Biochemist: How does a minibinder cover a surface that mixes hydrophobic side chains with charges and exposed backbone? The target is the MGS-like domain of the carbamoyl phosphate synthase large chain from Beutenbergia cavernae.

Target sequence: GGLPTSGRVFVSVADRDKRSIVFPVARLVELGFEILATTGTADVLRRYGIDSRVVRKASDGRGPDGELTVVDLITAGEIDMVVNTPNGQGARADGYDIRTATTAADKPIVTTTQQFAAAVLGIEAIRRGPFAVASLQEHDAARAAR

Starting binder: MEEIIINLKTFGITIYYLAAGGMEEAAEETAEYLINQLRENPEPVMGSPDAKEYSKAMKKLAKLIREKKEEILEAKSPEEAVKILKELLEEALQ

Modelled complex:
Amino acid sequence: GGLPTSGRVFVSVADRDKRSIVFPVARLVELGFEILATTGTADVLRRYGIDSRVVRKASDGRGPDGELTVVDLITAGEIDMVVNTPNGQGARADGYDIRTATTAADKPIVTTTQQFAAAVLGIEAIRRGPFAVASLQEHDAARAAR
Amino acid sequence: MEEIIINLKTFGITIYYLAAGGMEEAAEETAEYLINQLRENPEPVMGSPDAKEYSKAMKKLAKLIREKKEEILEAKSPEEAVKILKELLEEALQ
């Protein structure tokens, strides 16, 4: 288990956090991650030159052409990490549904910008050294054999 | 409840890889951030009828994490770091 080293990261953060996540998100893009975001977050990322896929909130339901909500994507295992900071009303329905689905999918959830920055540094450390995905598997096996 | 478990798992894994990757100061800062977050922002996420009990448990968890901080930082696997944090959560909820 652990932090993902590739895949898709969903980012939906409070307005006060939107500028703070730009640099960590840019680092994830440089590592090859695909970024999914709600509209407001995606708009800020676009201003900084970062492409993301806009996804539908659960409250919006599936789109007329069958477009899935973020909760559908999480439930289907399509998202490897969730970055979701509360707006001070942590029990709001969409945030709850996202966090509940992420928990059920056993995926990492990051709830503050400082936690996010630390997680990105951790992912970079895995990718950089003896902790690359294959090395991580070998590391765990070697520890178990000891 | 499940949300706190996943959050602790994410922190434990992150702290482990920072420390094992030679970024010991960042690992310690991440542990301290977790401690302070639990002490200062323990509000239950979903309309829990026992907000006071949850807040009390999270503050107890923060104290336990501080007491075991070196053990967490010295964990030999991401699974060990997570296990320590989960055991402290169980203790905090007693």

Structural biologist: It must bury nonpolar surface while satisfying polar groups that lose their water. All structures and outcomes here are computed and would need experimental confirmation.

Biochemist: In the first trial, do the binder mutations Glu2Gly, Tyr17Leu and Met23Phe mature affinity?

Structural biologist: No, predicted affinity erodes sharply. Originally, Glu2 rests against target Thr103, Tyr17 against target Ile126 and Phe131, and loop residue Met23 against target Leu121. The variant cannot be placed reliably, so lost hydrophobic fit is only a guess.

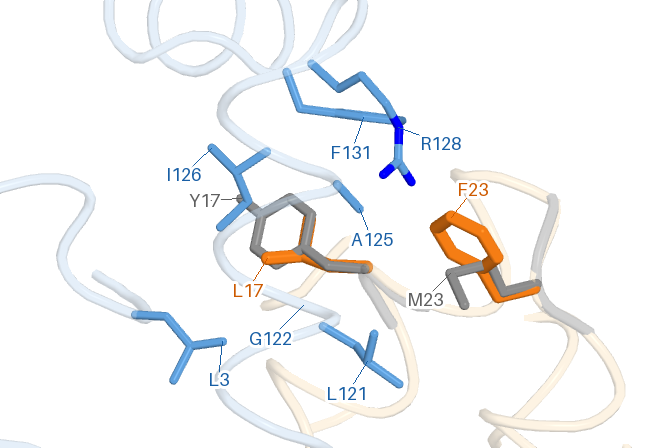
Tyr17Leu and Met23Phe overlaid on the earlier pose near target Leu121, Ile126 and Phe131, with old side chains gray, new ones orange and target residues blue. The close-ups each come from a single predicted structure, whose polar contacts are dashed; the description keeps to bonds found in a majority of the models.

Biochemist: Are Lys9Trp, Gly21Gln and Gln37His bad news for binding?

Structural biologist: Yes, very bad news in the prediction. Tryptophan cannot keep Lys9's salt bridge to target Asp106, while Gly21 and Gln37 originally just graze the target. Without a dependable pose, the cause stays open.

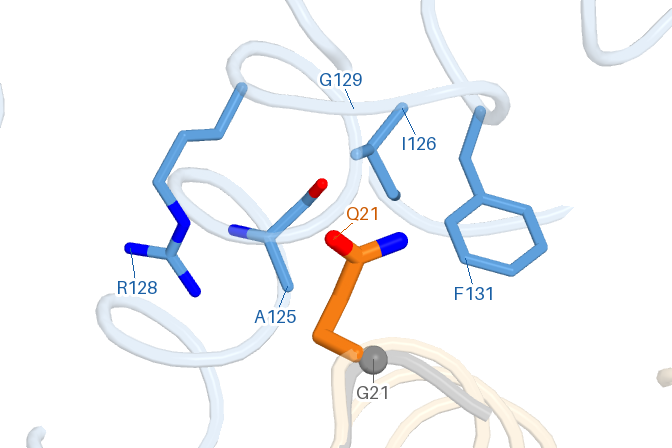
Gly21Gln overlaid on the earlier pose near target Ala125 and Phe131.

Biochemist: Do Glu3Arg and Asn7Gln reduce affinity?

Structural biologist: Yes, computed affinity falls steeply, with no trustworthy pose. Glu3, in the binder's first helix, pairs with target Arg99, so arginine plausibly turns attraction into repulsion. Asn7Gln alters only light contacts but may contribute.

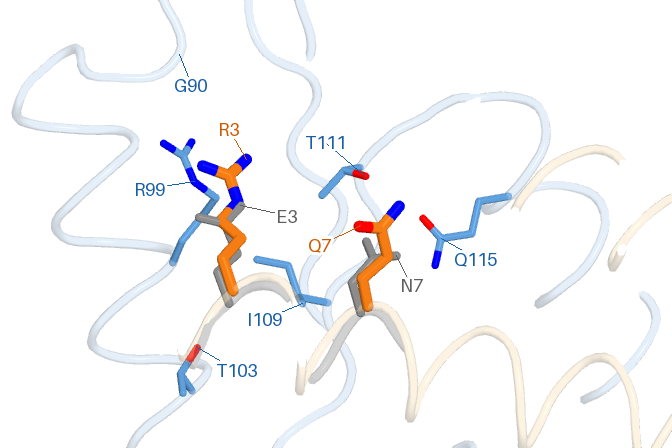
Glu3Arg and Asn7Gln overlaid on the earlier pose near target Arg99, Thr111 and Gln115.

Biochemist: Rank Val45Ile with Glu79Gln against the starting binder.

Structural biologist: The variant is predicted to bind far more strongly and becomes the current lead. Ile45, in the third helix, brushes target Thr111 and Thr112, where valine has no steady contact. Binder Pro44 gains a backbone hydrogen bond to target Thr111, and binder Leu18 meets target Gly122. Position 79 stays off the interface, so the larger isoleucine may improve seating, though neither mutation is isolated.

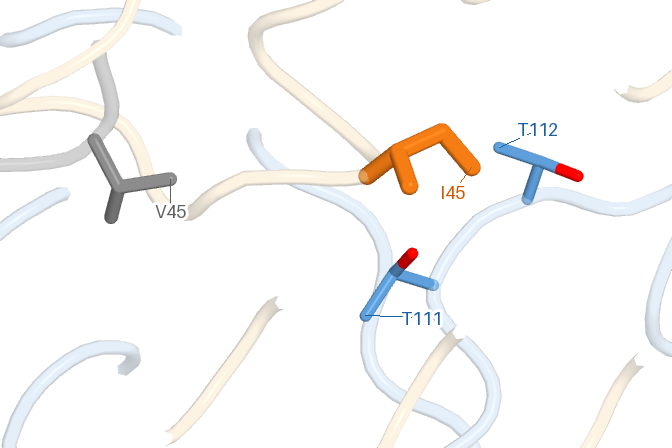
Val45Ile near target Thr111 and Thr112, with the old binder overlaid on the new pose.

Biochemist: Tell me whether adding Phe11Leu, Thr14Trp and Ala20Val gains or loses affinity.

Structural biologist: It loses much of its predicted affinity, and its placement is uncertain. In the current lead, Phe11 lies against target Gln115 and Thr14 against target Ala118, while Ala20 has no steady partner. Tryptophan may be too bulky between the helices.

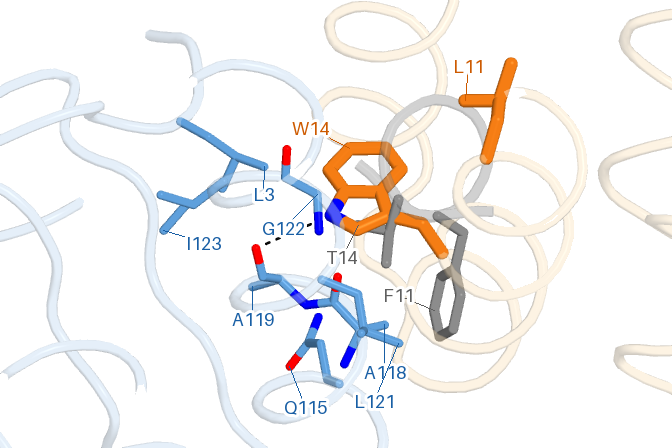
Thr14Trp and Phe11Leu near target Gln115 and Ala118.

Biochemist: Do Ile6Gln, Ala26Lys and Gln79Glu leave binding intact?

Structural biologist: Yes, and predicted binding improves, making this the current lead. Gln6 keeps isoleucine's contacts with target Thr103 and Ile109, while its amide adds hydrogen bonds to target Asp106 and the Lys107 backbone. Binder Lys26 reaches target Leu121, and binder Thr10 gains a hydrogen bond to the target's Ile109 backbone. Position 79 reverts, still without contact.

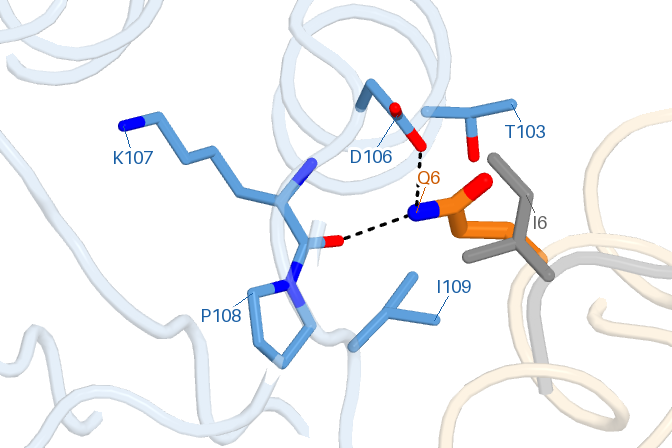
Ile6Gln near target Thr103, Asp106, Lys107 and Ile109.

Biochemist: Would Gln6Ile, Ile13Arg and Leu18Val count as affinity-maturing?

Structural biologist: No, modelled affinity erodes badly. Isoleucine gives up both Gln6 hydrogen bonds, Arg13 loses target Leu3, and the shorter Val18 loses target Gly122. Any of these could matter.

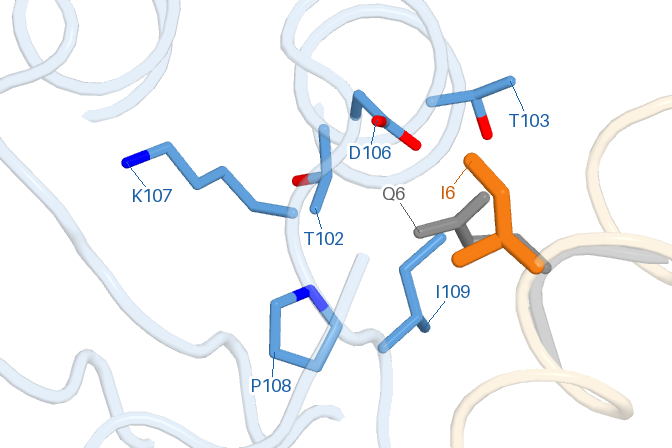
Gln6Ile near target Asp106 and Lys107.

Biochemist: Is Thr10Phe with Ile13Tyr bad news?

Structural biologist: Yes, expected binding is far weaker. Phe10 touches more target residues, including Leu3, Met81 and Val110, but lacks a hydroxyl for the Ile109 backbone. Tyr13 loses target Leu3 and binder Gln6 loses its packing, suggesting that the rings displace the helix.

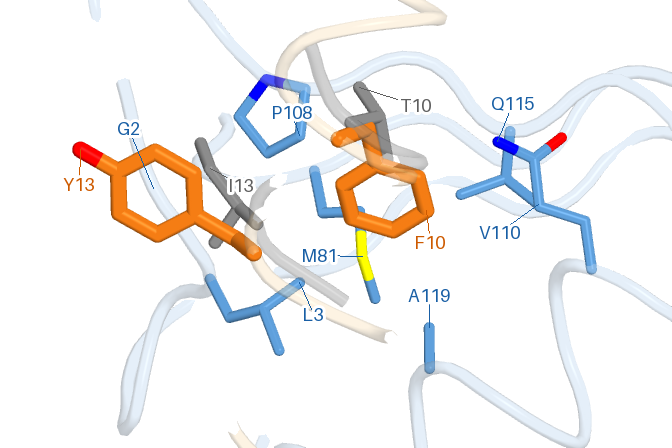
Thr10Phe and Ile13Tyr near target Leu3, Met81 and Pro108.

Biochemist: Do Glu2Ser, Asn7Gln and Pro44His reduce affinity?

Structural biologist: No, predicted affinity stays about level, so the current lead stands. Position 2 still skims target Thr103. Gln7 hydrogen-bonds to target Thr111 and Gln115, as Asn7 now does, and His44 keeps the backbone bond to Thr111. Binder Thr10 loses its bond to target Ile109 without evident net cost.

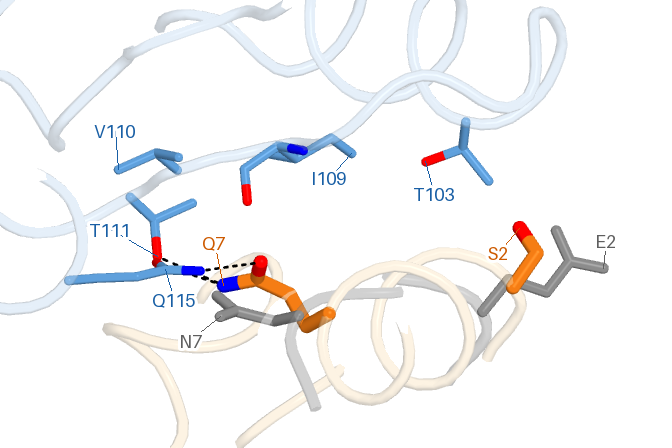
Asn7Gln and Glu2Ser near target Thr103, Thr111 and Gln115.

Biochemist: Which binds more strongly, Phe11Leu with Tyr17Arg or the current lead?

Structural biologist: The current lead, by a wide computed margin. The variant has no reliable pose. Both rings disappear, and charged arginine probably suits target Ile126 and Phe131 poorly.

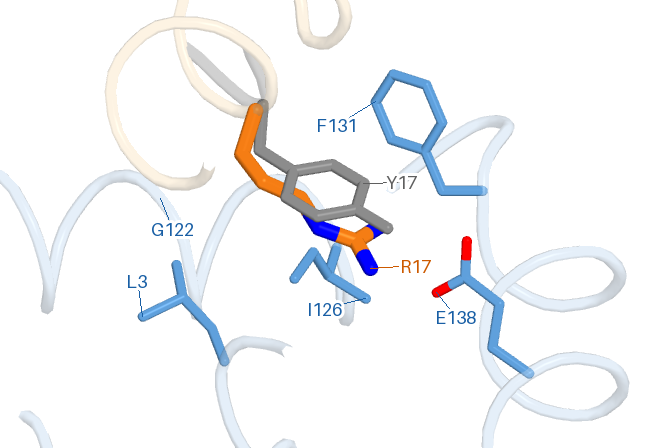
Tyr17Arg overlaid on the earlier pose near target Ile126 and Phe131.

Biochemist: Does the Glu3Val, Thr14Tyr and Met23Ile variant gain or lose affinity?

Structural biologist: It is predicted to lose heavily, with no convincing placement. Valine cannot form the salt bridge to target Arg99, tyrosine may crowd target Ala118, and branched isoleucine may fit target Leu121 and Ala125 worse than flexible methionine.

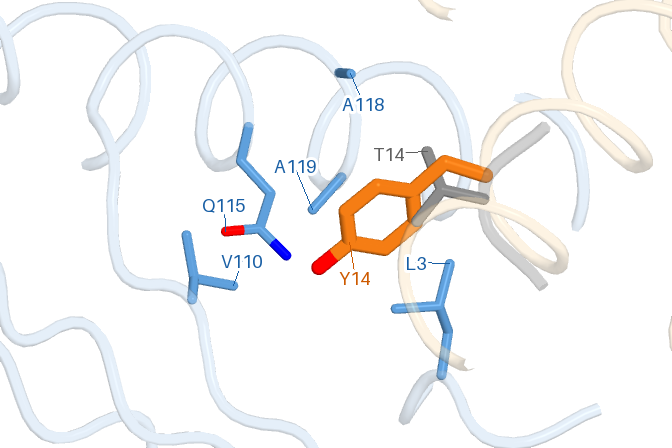
Thr14Tyr near target Gln115, Ala118 and Ala119.

Biochemist: Do Phe11Trp and Thr30Pro leave binding intact?

Structural biologist: No, they severely impair modelled binding. They still touch target Gln115 and Ala118, respectively, but binder Glu3 loses target Arg99 and binder Met23 loses target Leu121, despite gains elsewhere. Proline may distort the second helix, or tryptophan may shift the binder.

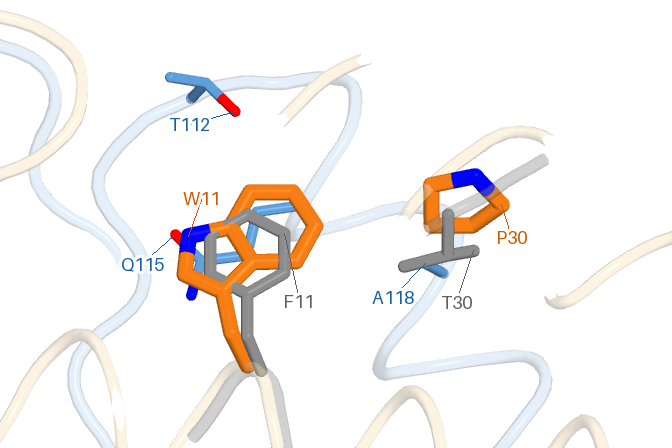
Phe11Trp and Thr30Pro near target Gln115 and Ala118.

Biochemist: Do Thr10Leu, Ile13Asn and Gly47Ile mature affinity?

Structural biologist: No, predicted affinity drops greatly. Leu10 trades the bond to target Ile109 for wider packing, Asn13 loses target Gly2, and loop residue Ile47 meets target Tyr96. The salt bridge to target Arg99 also breaks, so added bulk may unseat the first helix.

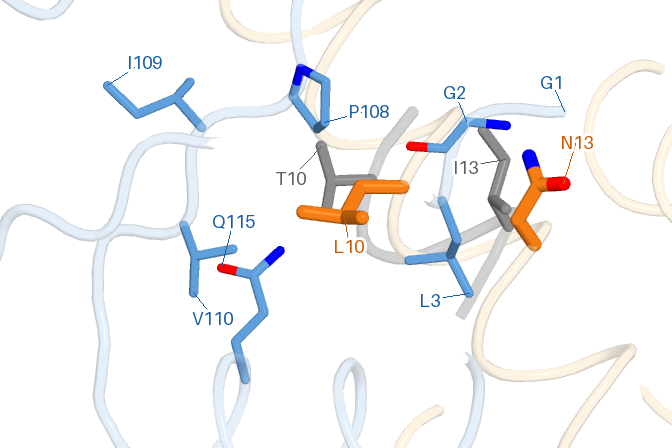
Thr10Leu and Ile13Asn near target Gly2, Leu3 and Ile109.

Biochemist: Are Asn7Trp, Thr14Arg and Gly47Tyr bad news?

Structural biologist: Yes, computed binding is far worse, and no clear pose emerges. All three add bulk, and tryptophan removes the amide that bonds to target Thr111 and Gln115. Crowding is a reasonable suspicion.

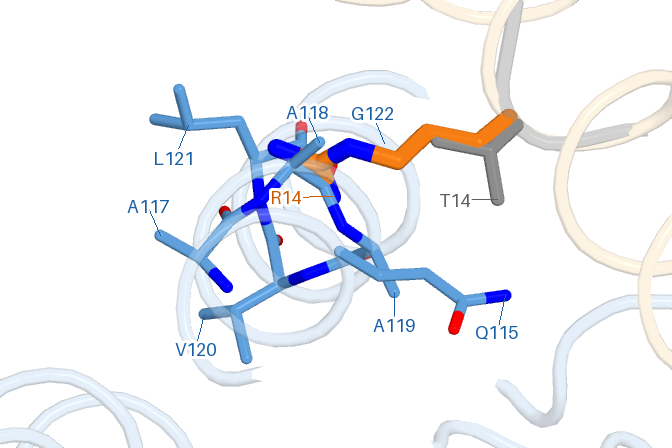
Thr14Arg overlaid on the earlier pose near target Ala118 and Ala119.

Biochemist: Do Glu3Gln, Thr30Glu and Pro44Leu reduce affinity?

Structural biologist: No, expected affinity is essentially unchanged, and the current lead stays. Gln3 loses the salt bridge but still lies against target Arg99 and hydrogen-bonds to target Thr100. Glu30 and Leu44 preserve their positions' contacts. Binder Asn7 loses its hydrogen bonds, perhaps offset by a new one from binder Ile45's backbone to target Thr111.

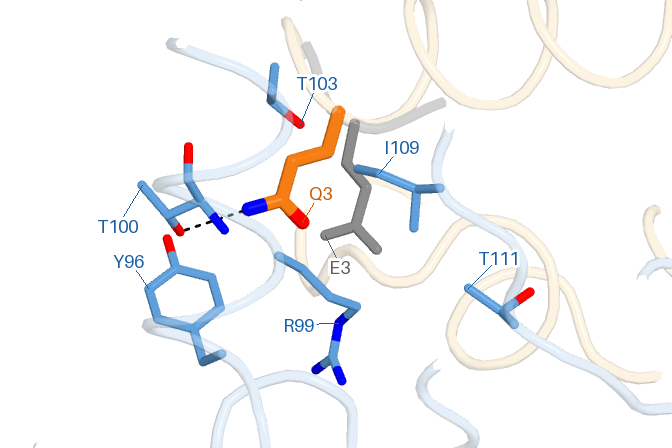
Glu3Gln near target Arg99, Thr100 and Thr103.

Biochemist: Rank Tyr17Phe with Tyr33Ser against the current lead.

Structural biologist: The current lead is predicted to bind more strongly. Phe17 still covers target Ile126 and Phe131, whereas Ser33, in the second helix, loses tyrosine's hydrogen bond to target Thr112 and most of its packing there and on Gln114. That makes Tyr33Ser the likelier cause.

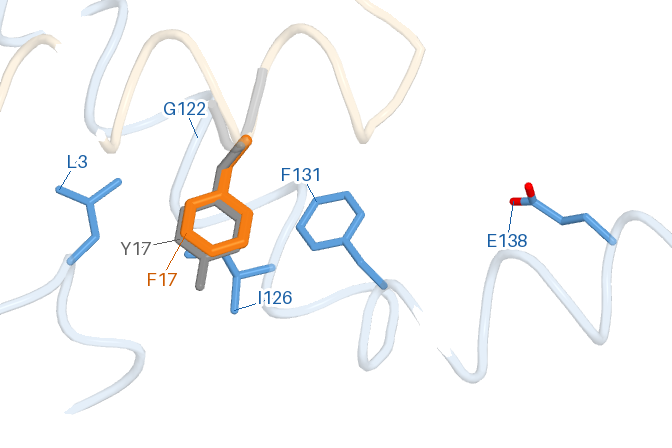
Tyr17Phe near target Ile126 and Phe131.

Biochemist: Does the Tyr17Trp, Leu18Ile and Lys26Leu variant gain or lose affinity?

Structural biologist: It loses a great deal of predicted affinity. The original residues together cover target Leu121, Gly122, Ile126 and Phe131. The replacements are hydrophobic, so shape may matter, but there is no reliable pose to explain the loss.

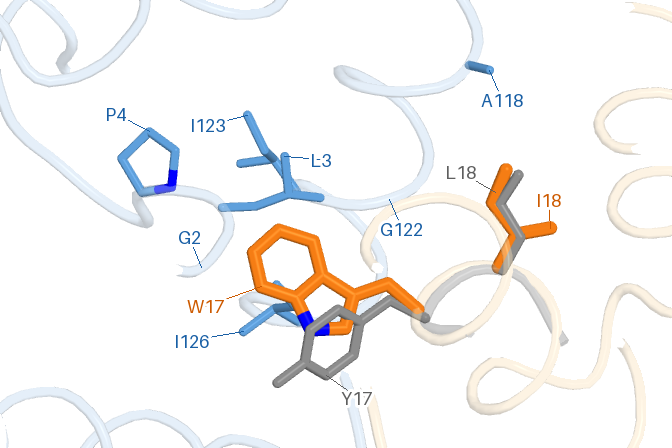
Tyr17Trp and Leu18Ile overlaid on the earlier pose near target Gly122 and Ile126.

Biochemist: Which design ranks best overall?

Structural biologist: The one carrying Ile6Gln, Ala26Lys and Val45Ile, with a confidently modelled interface and far better predicted binding than the start.

Its sequence: MEEIIQNLKTFGITIYYLAAGGMEEKAEETAEYLINQLRENPEPIMGSPDAKEYSKAMKKLAKLIREKKEEILEAKSPEEAVKILKELLEEALQ

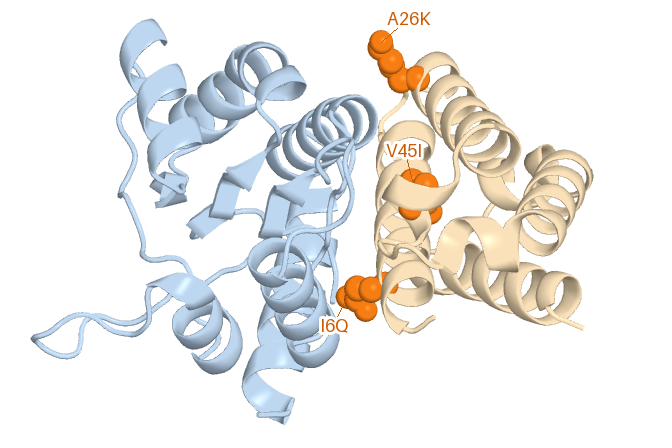
The final complex, with target pale blue, binder pale orange and side chains differing from the start as orange spheres.

Biochemist: What does this target want from a binder?

Structural biologist: The predictions favor a first helix that begins with polar contacts: glutamate or glutamine at 3 beside target Arg99, Gln6 and Lys9 facing target Asp106, and an amide at 7. Further along, they favor compact threonines at 10 and 14, then hydrophobic cover from Phe11, Ile13, Leu18 and a tyrosine-sized ring at 17. Binder Met23 and Lys26 meet target Leu121, while binder Tyr33, Ile45 and the backbone at 44 engage target Thr111 and Thr112.

They disfavor variants with bulk at binder positions 10 or 14, arginine at 3 or 17, proline at 30 or serine at 33, even when new contacts appear. Because every trial combines mutations, each preference remains an inference.